Antibody swaps against a Bifidobacterium breve glycosyltransferase 2-like domain-containing protein

This site offers a strand beside loops rich in polar and charged groups. A binder has to compete with water for them, placing hydrogen bonds and opposite charges at the right distances.

Target: MNVTQRQDWDTSILESISNNSTIDVSVIVPCYKVEQFVRDCIKSITEQRTSANFEILAIDDGSPDKTGIILDELAKTDSRIRVIHQDNRGLSGTRNTGIGLARGETLMFVDSDDI

Starting antibody Fv: VH: EVKLHQSGAELVNPGASVKISCKAPGYKFTISYFEWVKQRPGHGLEWIGEIQTLRGETNYNEKFKDKATFTADTSSNTAYMQLSSLTSDDSAVYYCAKARAQYWGQGTTVTVSS VL: DIELTQSPSSMYASLGERVTITCKASQDVDDDLNWFQQKPGKSPKTLIYHADELADGVPSRFSGSGSGQDYSLIISSLEFEDMGIYYCLQAEDLPYTFGGGTKLELK

Backbone model:
């Protein structure tokens, strides 16, 4: 695989295509104070063997620990990961954020402490 | 740590309007909620409402929806509350808050002259 | 609106004493109950959020407990700097609402 050899023009085209792509599933992952679990949780989703075009909508609900930092690191390595940082709203409010921002035709909810 | 900085004290005439600012410098959330609270002696603390900065969505306490108007400037991470048609009952300390009132500004005293 | 009833409304306590302040909600607030302290002329300072989570920089002598409708703030050994007014706040349903406060004074 030789994607890193693409020209800037190719990168611009990929960004344009991404903006127009249809996403089958949005996997909504509410996250609060889960620095010990969040990496494994996200990894379990990214390692799913599926042909579905999906996004991971990971929502950091104002975590005081390293949860948000870990999510940002993971997003740098996998373009399917979309991180939202918000003021704390609780589980219900975080799920509502996910519903409002999801791009997928189907929504899935994954608890960040369920591996 | 979240430090909220509010604009300074206001002395205003009855019937006027006043606009209070609240800035949250530092790490910028994708979605911020700025909340406003009124404090008067003898009336305790009252949550006025909130504004969400991404889409400007607001939730007002019914008691204040004809008194307060919220706006926000996402680029500066600053929220504003305008109080209109001021009366002596509006004389109070007004706080901004974030994260469901976990973090508080230093307060802004509004005094409506008699 | 959810009503919060704090008890007591005021109290005197001695240094080193264990202090308990209660907050009763008119309905279940699902542990979305915060405690904050306010000293004269100062802004509020959050002590406990989510019923029992200690805020950063708050001394470990402070703790919270409770569930459903009944919550408590506990100061295990009162210190001089703990004088002030304590409030509970529910953050479960809009509009958020506050207790009436508990004034804590040195005996």

All structures and outcomes here are computed, and none is measured. H: and L: mark the antibody's heavy and light chains, each numbered sequentially, and unprefixed residues are the target's. The parent is the best design so far.

Initially, CDR-H1 forms backbone hydrogen bonds with His85 and Asp87. Salt bridges join H:Lys98 to Asp87, H:Glu50 to Arg89 and L:Glu53 to Lys33.

1. H:Ser32Lys + H:Arg100Ser. The CDR-H1 serine grazes Asp87, while the CDR-H3 arginine hydrogen-bonds to Asn88 and lies against Asn88 and Arg89. Predicted binding is sharply reduced, and the variant has no reliable pose. Crowding by lysine or loss of the arginine's reach could be responsible, but the two cannot be separated. Neither swap is kept.

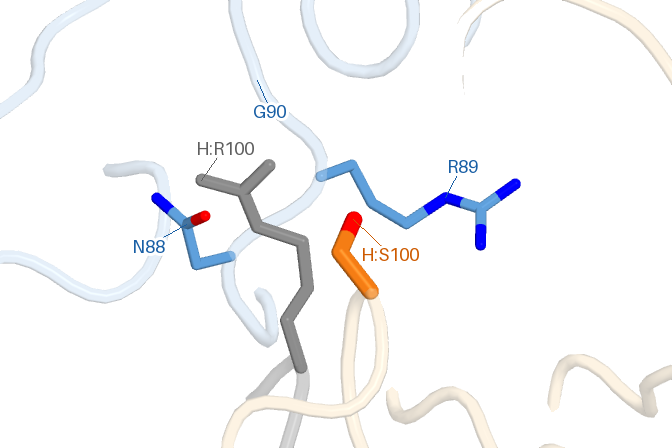
H:Arg100Ser near Asn88, Arg89 and Gly90, with the old side chain gray, the new one orange and target residues blue. Dashes in these pictures mark polar contacts in a single prediction; the text follows the consensus of the predictions, so the two can differ.

2. L:Ala91Tyr. This CDR-L3 alanine has no lasting target contact. The variant is predicted to bind far more weakly, and its placement is uncertain. Contacts offer no explanation, though a large ring might disturb the antibody's own loop packing. Alanine stays.

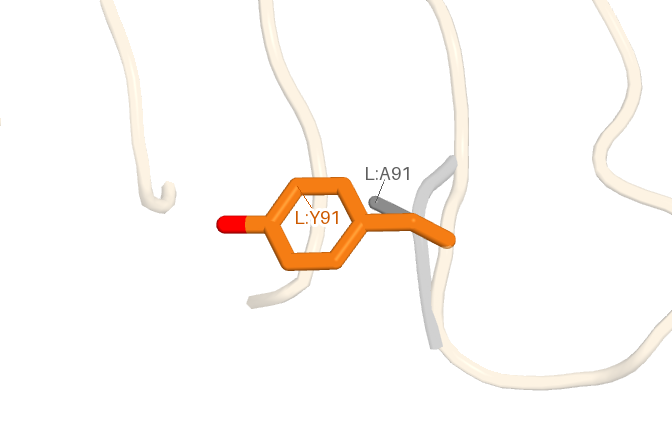
L:Ala91Tyr laid onto the parent's pose, with no target residue close enough to draw.

3. L:Leu94Tyr. The leucine, also in CDR-L3, makes no consistent contact with the target. Predicted binding is essentially unchanged. Tyrosine hydrogen-bonds to Arg89, and H:Arg100 gains a bond to that residue's backbone. However, H:Thr30 loses a bond to the His85 backbone and H:Arg100 stops packing against Asn88, so gains and losses may cancel. The parent stands.

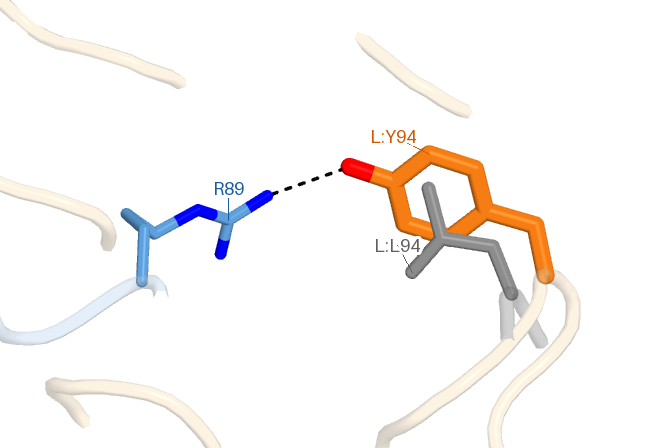
L:Leu94Tyr beside Arg89.

4. H:Thr30Asp + L:Leu94Tyr. The CDR-H1 threonine rests against Ile84 and His85 and hydrogen-bonds to the His85 backbone, while the leucine has no regular partner. Computed binding goes up. Aspartate retains the His85 bonds and the Ile84 contact, and tyrosine again reaches Arg89. Since tyrosine alone makes no clear difference, aspartate probably supplies the gain, by itself or with tyrosine. A short polar group may suit the strand's exposed backbone, although the contacts do not show why it beats threonine. Both swaps carry forward.

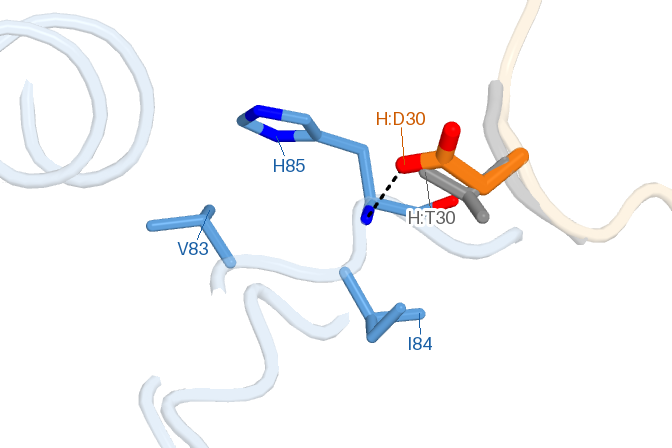
H:Thr30Asp beside Val83, Ile84 and His85.

5. L:Tyr94Asp + L:Tyr96Glu. In CDR-L3, L:Tyr94 hydrogen-bonds to Arg89 and L:Tyr96 only brushes it. Predicted affinity is lower. Neither acid holds a contact with the target, despite the arginine's positive charge. They may be too short to reach, though either swap could cause the drop. Both tyrosines stay.

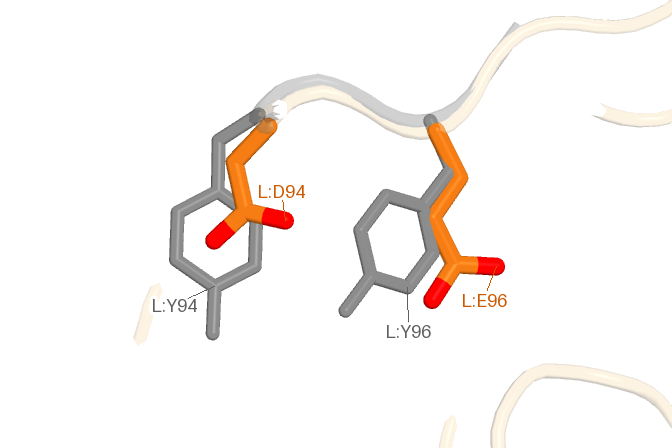
L:Tyr94Asp + L:Tyr96Glu, with the parent laid onto the new pose and no target residue close enough to draw.

6. H:Phe29Val. The CDR-H1 ring lies against Gly62, His85, Gln86 and Asp87. This variant is predicted to bind more tightly. Valine touches only His85 and Gln86, but H:Tyr27 and H:Ser32 now hydrogen-bond to Asp87, and H:Tyr27 also packs against it. The smaller hydrophobic side chain may let the loop settle around the aspartate. This becomes the parent.

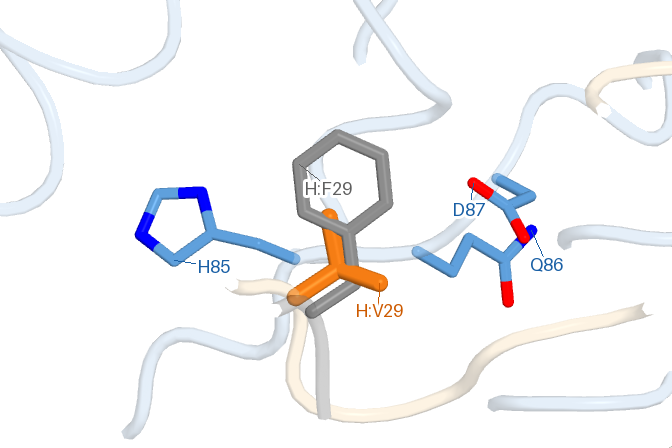
H:Phe29Val near His85, Gln86 and Asp87, with the parent laid onto the new pose.

7. H:Arg100His. The arginine hydrogen-bonds to Asn88 and runs alongside Asn88 and Arg89. Computed binding goes down. Histidine touches and hydrogen-bonds to Arg89, and L:Tyr96 gains a bond there too, but position 100 no longer engages Asn88. The shorter ring probably cannot span both loop residues. Arginine is retained.

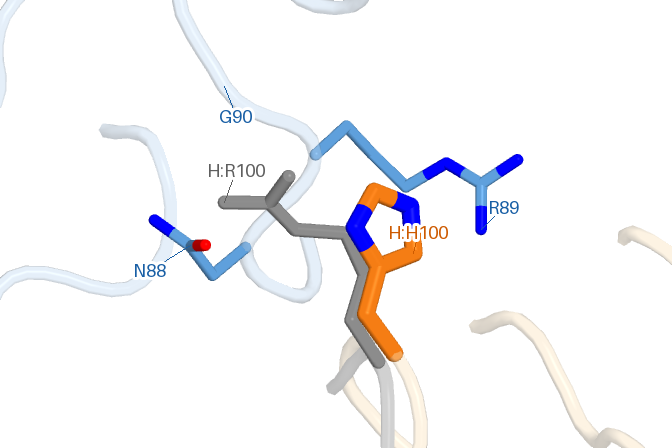
H:Arg100His near Asn88, Arg89 and Gly90.

8. H:Leu54Phe. This CDR-H2 leucine has no persistent target contact. Predicted affinity stays about level. Phenylalanine reaches Leu101 on a target helix, a chemically reasonable hydrophobic pairing that may be too peripheral to matter. The swap is not adopted.

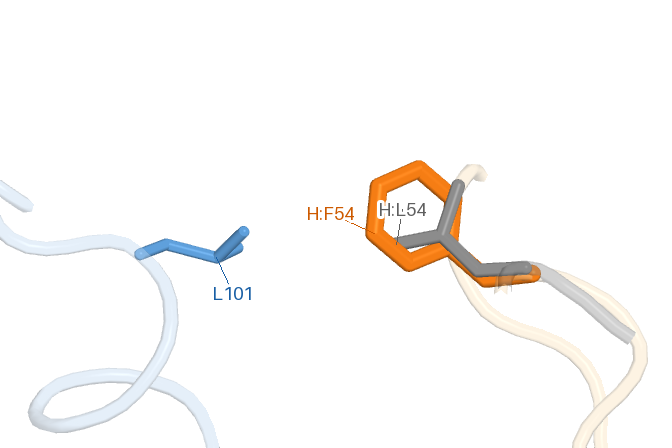
H:Leu54Phe beside Leu101.

9. H:Lys98Gly. The CDR-H3 lysine forms a salt bridge with Asp87. The swap is computed to be strongly unfavorable. Glycine makes no stable contact, and H:Ser32 also loses its bond to Asp87. The likely cost is an enclosed carboxylate left without its countercharge, perhaps compounded by a more flexible loop. Lysine stays.

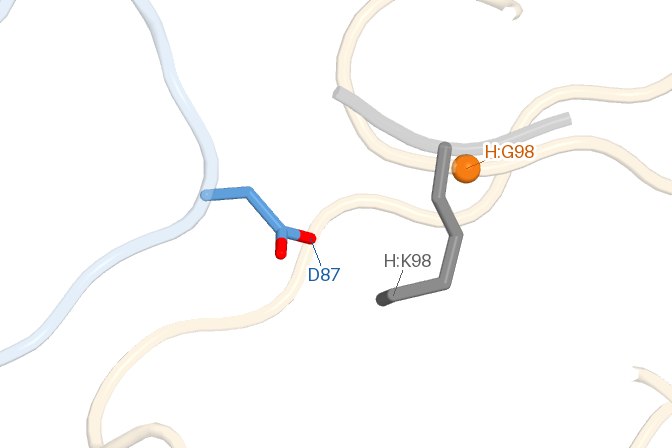
H:Lys98Gly beside Asp87.

10. H:Asp30Leu. The aspartate touches Ile84 and bonds to the His85 backbone through both its main chain and its side chain. Predicted binding is greatly reduced. Leucine preserves the Ile84 contact and the main-chain bond, but its hydrocarbon side chain cannot make the other. Covering a polar backbone group without satisfying it probably explains part of the loss. The parent is kept.

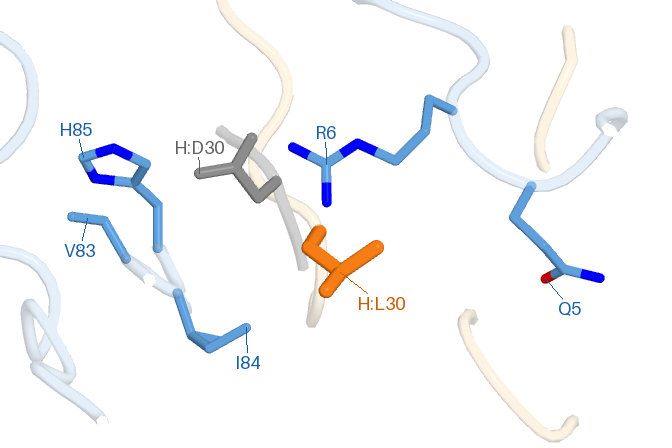
H:Asp30Leu among Gln5, Arg6, Val83, Ile84 and His85.

11. H:Ser32Gly + L:Glu53Phe. The serine hydrogen-bonds to Asp87. The CDR-L2 glutamate hydrogen-bonds to Tyr32 and forms a salt bridge with Lys33, against which it also packs. Computed binding hardly moves. Glycine only skims Asp87, phenylalanine rests on Lys33, and L:His50 loses its contacts with Tyr32 and Asn88. These polar links may contribute little, or the swaps may offset each other. Neither carries forward.

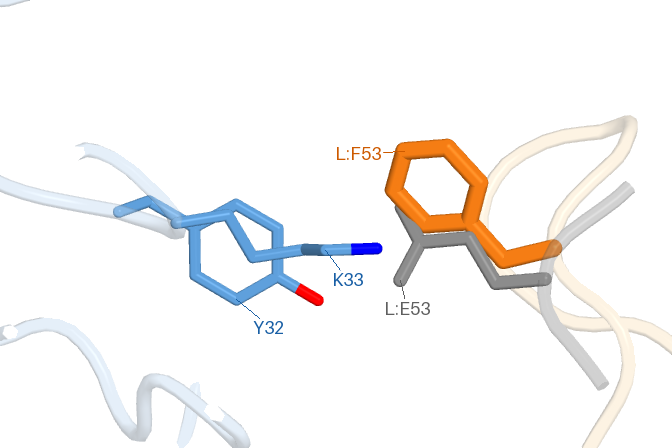
L:Glu53Phe beside Tyr32 and Lys33.

12. H:Asp30Gln. The aspartate again starts with its Ile84 contact and its bonds to the His85 backbone. The variant is predicted to bind more weakly. Glutamine keeps these and also packs against His85, but the pose shifts and L:His50 loses its bond to Tyr32. Polarity alone seems insufficient: the extra length may displace the binder, and the lost charge may also matter. Aspartate remains.

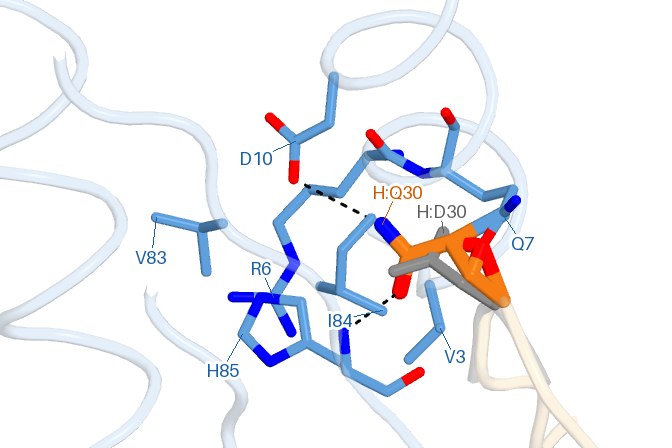
H:Asp30Gln near Arg6, Ile84 and His85, with the parent laid onto the new pose.

13. H:Arg100Gln. The parent's arginine spans Asn88 and Arg89, hydrogen-bonding to the former. Predicted affinity falls. Glutamine lies against Arg89 and bonds to its backbone, leaving Asn88 to H:Ala99 and H:Gln102. At Tyr32, a bond from L:Tyr49 replaces those from L:His50 and L:Glu53. As with histidine, the direct link to Asn88 disappears, suggesting that arginine's length and hydrogen-bond donors matter. The swap is dropped.

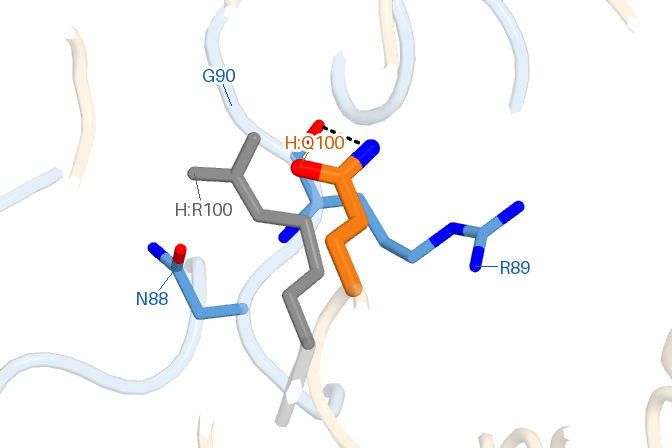
H:Arg100Gln near Asn88, Arg89 and Gly90.

14. H:Tyr27His. This CDR-H1 tyrosine touches and hydrogen-bonds to Asp87. Predicted binding is improved. Histidine makes only a glancing contact there, and H:Ser32 loses its bond, but H:Tyr33, H:Lys98 and H:Ala99 now pack against Asp87. The smaller ring may allow the aspartate to sit more snugly by its lysine partner. The variant becomes the parent.

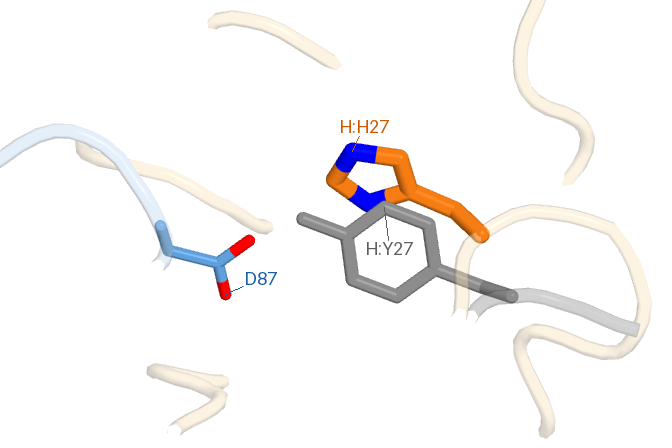
H:Tyr27His near Asp87.

15. H:Tyr33Asp. The CDR-H1 tyrosine bonds to Asp87 through its backbone and packs against Asp87 and Arg89. The change is computed to be unfavorable. Aspartate keeps only the backbone bond and forms no salt bridge with Arg89. New packing elsewhere (H:Gln52 with Arg89, H:Arg55 with Gly100, L:Glu53 with Lys33) does not compensate. Losing the ring's broad surface and placing an acid near Asp87 are both plausible costs. Tyrosine stays.

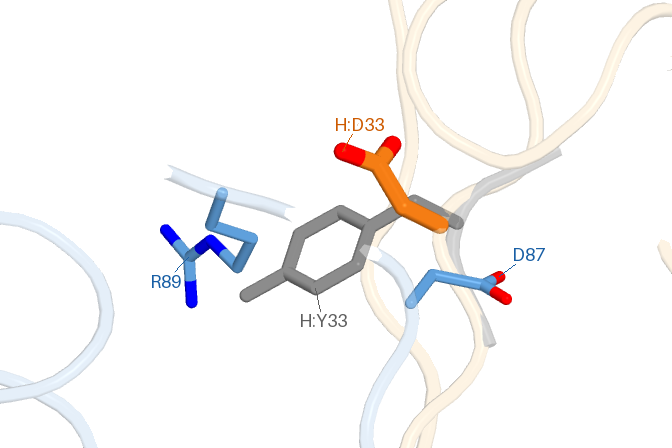
H:Tyr33Asp beside Asp87 and Arg89.

The best design is variant 14, carrying H:Tyr27His + H:Phe29Val + H:Thr30Asp + L:Leu94Tyr. Its predicted binding is much stronger than the starting design's, and its interface is modelled with confidence.

Final Fv: VH: EVKLHQSGAELVNPGASVKISCKAPGHKVDISYFEWVKQRPGHGLEWIGEIQTLRGETNYNEKFKDKATFTADTSSNTAYMQLSSLTSDDSAVYYCAKARAQYWGQGTTVTVSS VL: DIELTQSPSSMYASLGERVTITCKASQDVDDDLNWFQQKPGKSPKTLIYHADELADGVPSRFSGSGSGQDYSLIISSLEFEDMGIYYCLQAEDYPYTFGGGTKLELK

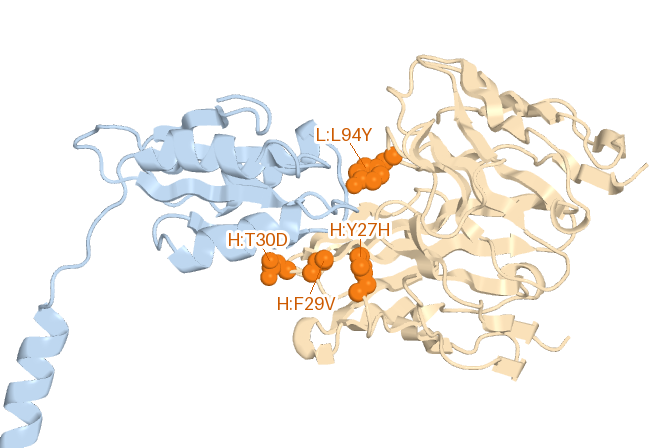
The whole final complex, with the target pale blue, the binder pale orange and side chains that differ from the start as orange spheres.

The predictions favor a binder centered on the target's stretch from Ile84 to Arg89. H:Asp30, H:Ile31 and H:Tyr33 supply backbone hydrogen bonds, with a short, polar side chain preferred at H:30. Asp87 calls for a positive partner at H:98, the Asn88 and Arg89 pair for a long donor at H:100, and Asp87 and Arg89 for aromatic cover from H:33. The smaller histidine at H:27 and valine at H:29 do better than the original rings. H:Glu50 pairs with Arg89 and H:Arg55 bonds to the Gly100 backbone, but neither is tested.

The predictions argue against leucine or glutamine at H:30, shortening H:98 or H:100, a bulky ring at L:91, and acids at H:33 or jointly at L:94 and L:96. An added contact at H:54 or L:94 brings no clear predicted gain on its own.